Target, a TFIIB-type domain-containing protein from Archaeoglobi: MSLRILVCPVCNSTDVELDTGGVSGKYYCKNCGYIGSYVMEMTEGEYEEMHKMEEMKKEHDESK

Starting antibody Fv: VH: EVQLVQSGAEVKKPGSSVKVSCKASGGTSNRAQVSWVRQAPGQGLEWMGGIFLIVDDINYAQKFQGRVTITADESTSTAYMELSSLRSEDTAVYYCARQEIGPTPQPPSWGQGTLVTVSS VL: NFMLTQPHSVSESPGKTVTISCTRSSGSITDSFVYWYQQRPGSAPTTVIYRNDERASGVPDRFSGSIDSSSNSASLTISGLKTEDEADYYCQSQDRSLNTFVFGGGTKLTVL

Predicted structure:
């Protein structure tokens, strides 16, 4: 059984939770404030690859 | 850095509608949040609604629910806000604000504002 | 839903430090990020602080943001005040229960 990770579709953070406010059945991203019914689900391996690509892009932009 | 250019000032009659555009340039991401904010003369900032672009998640302030429609055209990097059933108290400067979200959220950028005057 | 309360006006002399408060009326200030915007007369707002305490690009480090959970408030602190800091300042935060955003009433900063 592969571990599934919930990922914010807007900022790619894993800091995603079910919203405990008045809007049930929606997810909240603690990194960017997205609230919605849709989140990405992926394996740890898929997430690690996506995260590595983002880090390389970020370092490139900062080195300019 | 993202720059936002809004459509020009408008003069409207009560009961009509206005549609304001907000074109982004310099943006490289479809991961953005766009807000519409208005400011009546001598008053503070008032959030009207917003959209998370990649997921098309649109939310409105309760005060404007039923009168405001927010849309976006990703092919032109342009967001729109349409306000219907205009009244004199809708006279205000309308701003868009756009935050590039991620993977690293950036500070919001603001458009120059669009004056909408509603007069009989 | 909640309100964000700011002082209507604050004033202080050049070179001094001012703190502008932003108090949340219900729920916790820590539930979502706080943003701070500056608006000079006749101009569009600009972002000063985002995500509680991060400065926007080009904002001097004499501007800082903070959160105090015990008083349920956020603060914008401006040290080494300059006459160009004279502006209106707004805080903003998200209402998670309504999925909307709320602005504070704004604070007029006068630099005497």

The site comprised the target's loop residues P9–S13, D19, K30–C32 and Y38, strand residues E17, Y28 and G33–I35, and helix residues Y47, H51 and E54. Antibody residues are marked HC (heavy chain) or LC (light chain), and unmarked residues are the target's. Numbering is sequential along each chain.

All structures, contacts and binding effects described here were predicted computationally, and none was measured. Each trial was built on and compared with the reference, the best design up to that point.

## Trial 1: HC P103L

HC P103, in CDR-H3, had no assignable contacts because the starting Fv could not be placed reliably on the target. With leucine, the design ranked far better and became the reference. HC L103 lay against S13 and H51. Leucine offers more nonpolar reach and a backbone NH that proline lacks, and either could have helped.

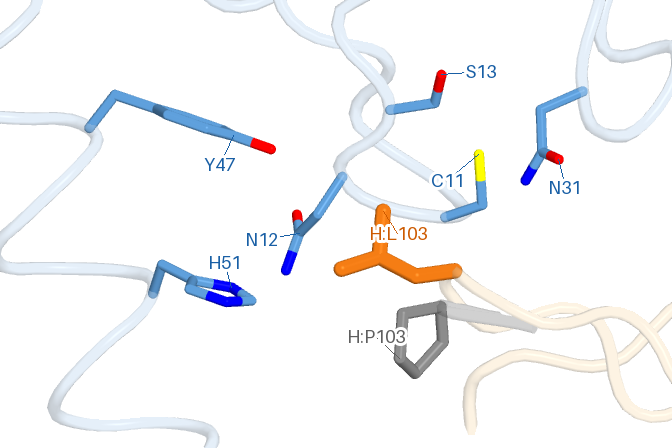
HC P103L near C11, S13 and H51, with the old binder laid onto the new pose, the old side chain gray, the new one orange and target residues blue. In every panel, a dashed line is a polar contact in that particular model; the discussion ignores those that don't recur across predictions.

## Trial 2: HC I101L

HC I101, also in CDR-H3, rested on V10 and C32. Predicted binding was essentially unchanged, and the mutation was not kept. Leucine covered the same pair, suggesting that either branching pattern fitted. Among shifts elsewhere, HC L103 gained a backbone hydrogen bond with C11 and HC D57 left Y34.

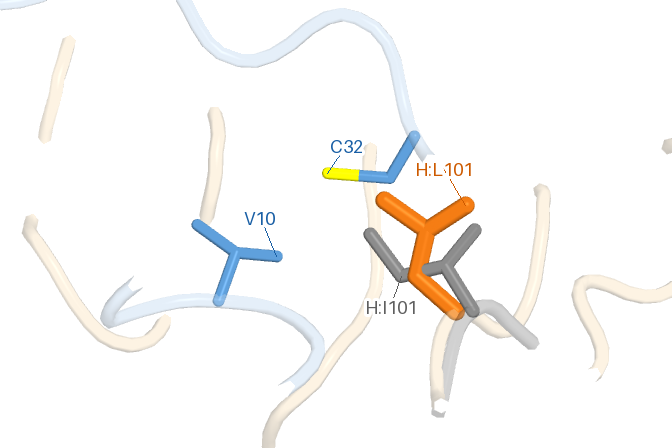
HC I101L beside V10 and C32.

## Trial 3: HC Q33R + HC I101L + LC F33K

HC Q33 in CDR-H1 had no steady partner, HC I101 touched V10 and C32, and LC F33 in CDR-L1 grazed K30 and N31. The combination came out ahead in the prediction, and all three mutations were carried forward.

HC R33 hydrogen-bonded to the C32 backbone, HC L101 retained both partners, and LC K33 only brushed K30. HC L103 again paired with the C11 backbone. Since HC I101L alone had been neutral, the arginine's new bond was a plausible contributor, but its effect was not isolated.

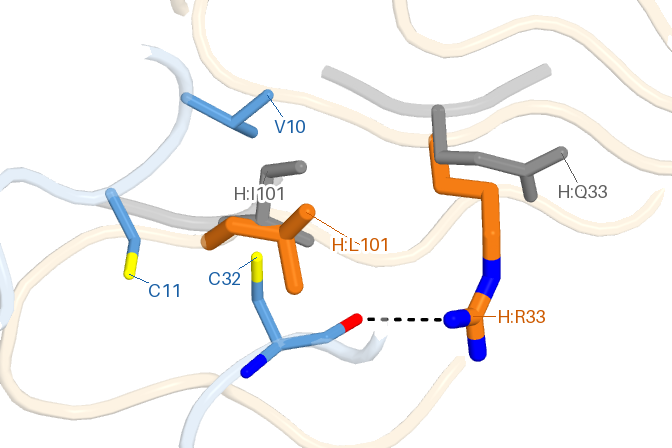
HC I101L and HC Q33R with V10, C11 and C32.

## Trial 4: HC L103F + LC R96L + LC N99S

HC L103 bonded to the C11 backbone and contacted N12 and S13. In CDR-L3, LC R96 formed salt bridges with E17 and D19 and lay across Y28 and I35, while LC N99 touched I35. Computed binding went down sharply, so the reference stood.

HC F103 met N12, Y47, M50, H51 and E54, and the C11 bond passed to HC G102. N31 lost its contacts with HC G102, HC P105 and LC R51. LC L96 kept only Y28, and LC S99 scarcely reached I35. The bulky ring may have drawn CDR-H3 toward the helix and away from N31, though the LC mutations could also have contributed.

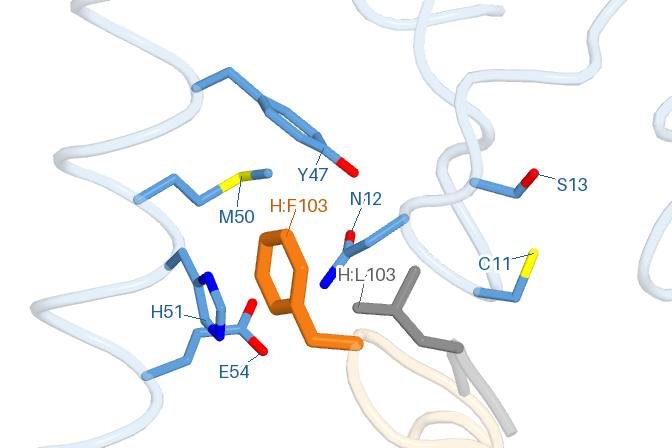
HC L103F with N12, Y47, M50, H51 and E54.

## Trial 5: HC R31Y

HC R31, in CDR-H1, hydrogen-bonded to the backbones of P9 and V10 and formed a salt bridge with E54. The variant ranked far worse and was dropped. Tyrosine merely leaned on V10. The site probably favored arginine's positive charge and multiple hydrogen-bond donors, which a neutral ring could not replace.

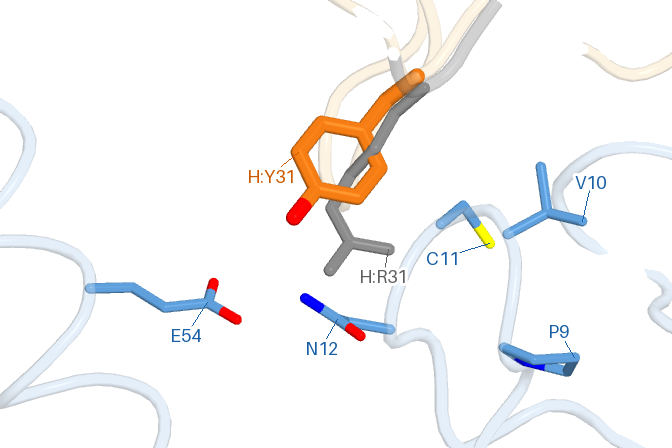
HC R31Y near P9, V10 and E54.

## Trial 6: HC I54M

HC I54, in CDR-H2, sat against V10. The prediction came out about level, and isoleucine stayed. Methionine made the same contact, so its extra length apparently added nothing.

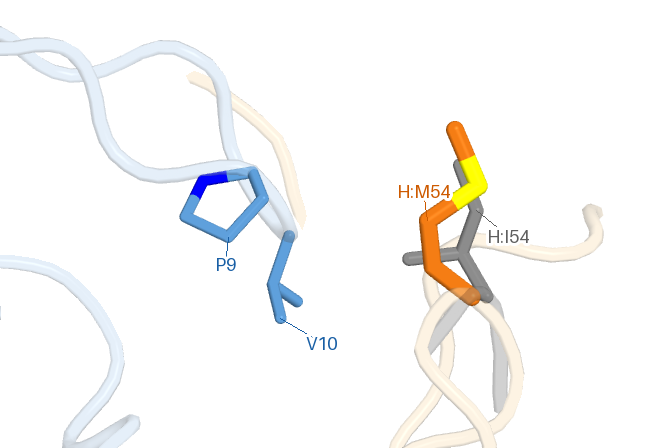
HC I54M beside P9 and V10.

## Trial 7: HC F52Y

The ring of HC F52, in CDR-H2, covered V10, G33 and Y34. Predicted binding was improved, making this the new reference. Tyrosine still met V10 and Y34 and now hydrogen-bonded to the G33 backbone, while the HC L103 backbone gained a bond to N31. The hydroxyl likely added a polar anchor without sacrificing the ring's packing.

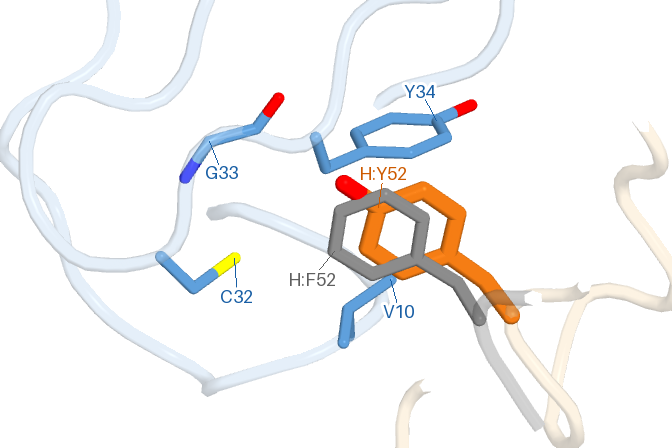
HC F52Y with V10, G33 and Y34.

## Trial 8: HC P107E

HC P107, in CDR-H3, made no lasting contact with the target. Computed binding hardly moved, and proline was retained. Glutamate found no partner either, probably because the position lay outside the interface. LC R51 gained a hydrogen bond to N31 without evident benefit.

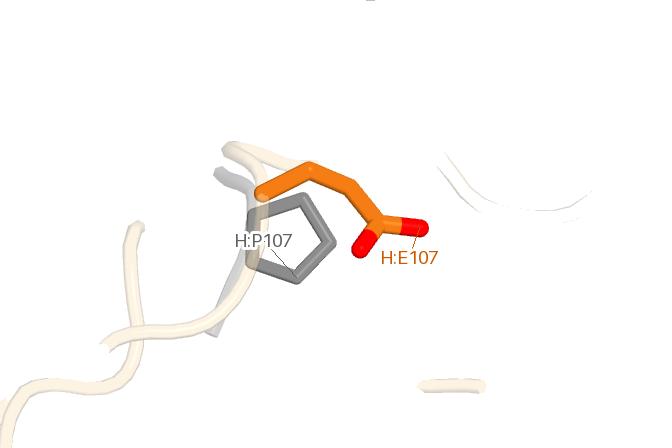
HC P107E, with no target residue close enough to draw.

## Trial 9: HC R33Q + HC I54V + HC L103P

HC R33 bonded to the C32 backbone, and HC I54 touched V10. HC L103 lay on S13 and H51, with backbone bonds to C11 and N31. This set was inferior by the score and was not adopted.

HC Q33 lost C32, while HC V54 still met V10. HC P103 kept only the N31 bond, consistent with proline having no NH to offer C11. The losses at HC positions 33 and 103 likely outweighed a new bond from HC R31 to N12, although their shares could not be separated.

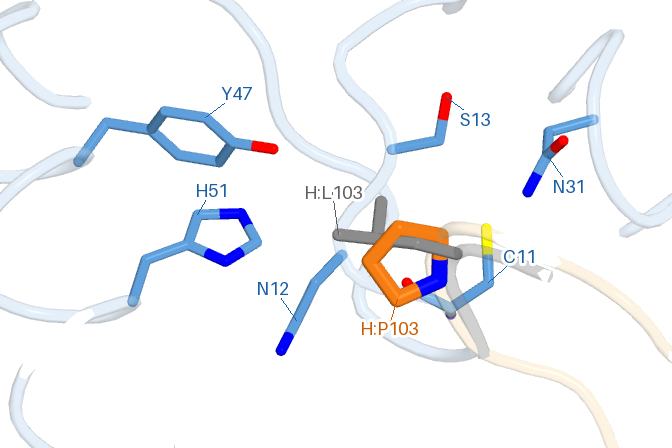
HC L103P near C11, S13, N31 and H51.

## Trial 10: HC Y52L + HC L101M + LC Q94N

HC Y52 covered V10 and Y34, and HC L101 touched V10 and C32. Both HC Y52 and LC Q94, in CDR-L3, hydrogen-bonded to the G33 backbone. The variant came out far behind in the prediction and was set aside.

HC L52 and HC M101 preserved the packing, but leucine had no hydroxyl and the shorter LC N94 lost touch with the target. HC D57 also left Y34, and LC R96 left I35. Losing both bonds to G33 was a likely cause, though no single mutation could be blamed.

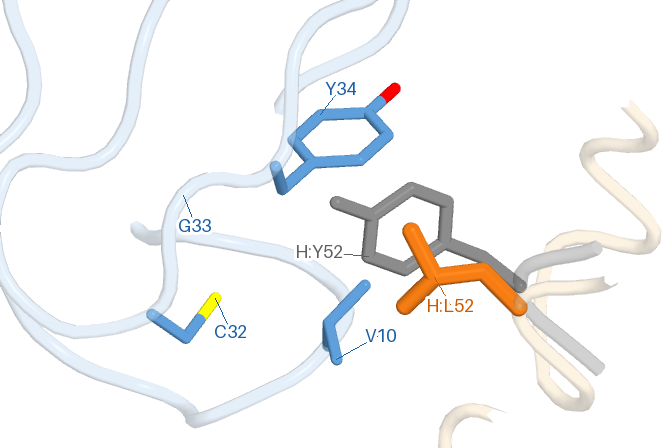
HC Y52L with V10, G33 and Y34.

## Trial 11: HC V55I

HC V55, in CDR-H2, nestled against P9, V10 and Y34. The design ranked about the same, so valine remained. Isoleucine reached the same three residues, while HC I54 lost V10 and HC D57 lost Y34. The added bulk may have nudged those neighbors aside at little net cost.

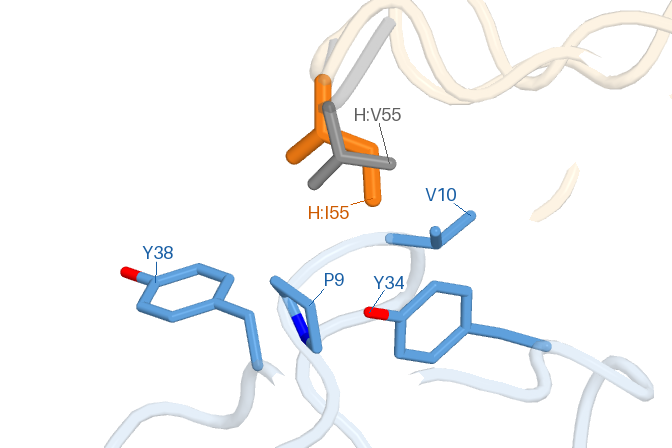
HC V55I near P9, V10, Y34 and Y38.

## Trial 12: HC L103N + LC K33Y + LC R96K

HC L103 engaged C11, S13, N31 and H51, and LC K33 skimmed K30. LC R96 paired with E17 and D19 while resting on Y28 and I35. Predicted binding was reduced, leaving the reference in place.

HC N103 made only glancing contacts, and HC G102 lost its bond to N31. LC K96 kept the packing without the salt bridges. New hydrogen bonds from LC Y33 to the K30 backbone and from HC R31 to N12 did not compensate. A loosened CDR-H3 was one plausible explanation, untested on its own.

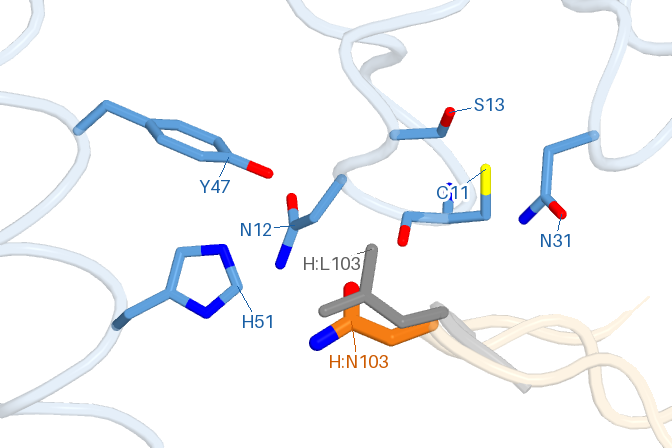
HC L103N near C11, N12, N31 and H51.

## Trial 13: LC Q94R

LC Q94 sat on G33 and bonded to its backbone. Computed binding went down, and glutamine was kept. Arginine preserved both interactions and also reached I35, so the contacts did not explain the decline.

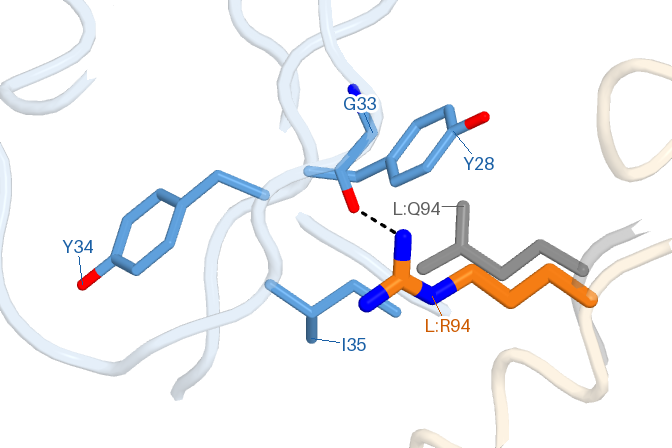
LC Q94R with Y28, G33, Y34 and I35.

## Trial 14: LC R96I

LC R96 held its salt bridges to E17 and D19 and its contacts with Y28 and I35. The variant was roughly equal by the score and did not replace the reference. Isoleucine gave up both salt bridges and lay against T20, Y28 and I35, while LC R51 gained a bond to N31. The charge thus appeared dispensable when nonpolar packing took its place.

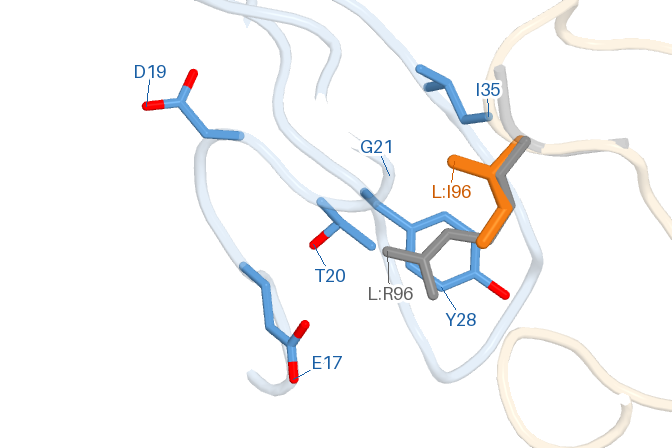
LC R96I with E17, D19, T20, Y28 and I35.

## Trial 15: LC N99D

LC N99 rested against I35. Predicted binding was about unchanged, and asparagine stayed. The similarly shaped aspartate kept that contact, suggesting that a negative charge was tolerated here.

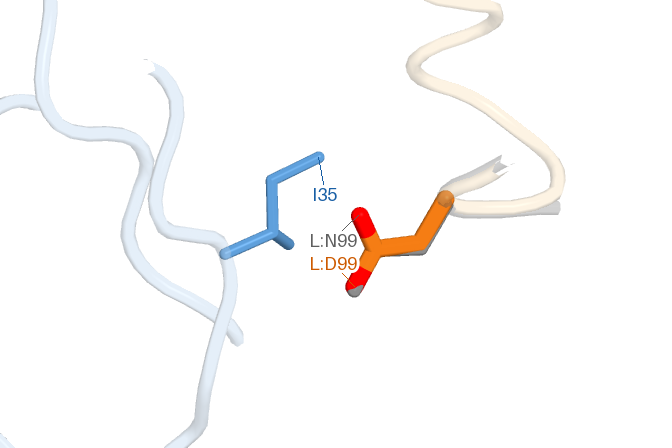
LC N99D beside I35.

## Best design and target preferences

The best design, from trial 7, ranked far better than the start and had a confidently predicted interface. It carried HC Q33R + HC F52Y + HC I101L + HC P103L + LC F33K.

Its sequence: VH: EVQLVQSGAEVKKPGSSVKVSCKASGGTSNRARVSWVRQAPGQGLEWMGGIYLIVDDINYAQKFQGRVTITADESTSTAYMELSSLRSEDTAVYYCARQELGLTPQPPSWGQGTLVTVSS VL: NFMLTQPHSVSESPGKTVTISCTRSSGSITDSKVYWYQQRPGSAPTTVIYRNDERASGVPDRFSGSIDSSSNSASLTISGLKTEDEADYYCQSQDRSLNTFVFGGGTKLTVL

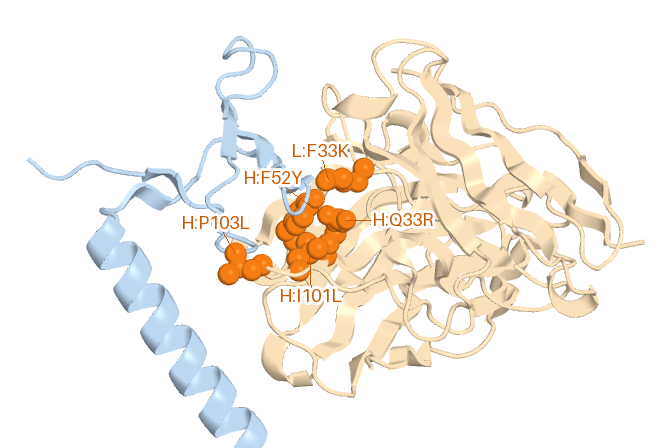
The whole final complex, with the target pale blue, the binder pale orange and side chains that differ from the start as orange spheres.

The predictions favored a binder that hydrogen-bonded to the target's backbone at P9–C11 and N31–G33 while covering V10 and Y34 with nonpolar side chains. Single mutations supported leucine at HC 103 against S13 and H51, arginine at HC 31 for P9, V10 and E54, and tyrosine at HC 52 and glutamine at LC 94 for G33. Arginine at HC 33, bonding to C32, had support only from combined mutations.

The predictions tolerated similar aliphatic residues at HC 54, 55 and 101, glutamate at HC 107, isoleucine at LC 96 and aspartate at LC 99. They argued against proline at HC 103, tyrosine at HC 31 and arginine at LC 94, and against combinations that loosened CDR-H3 from N31 or removed both hydrogen bonds to G33.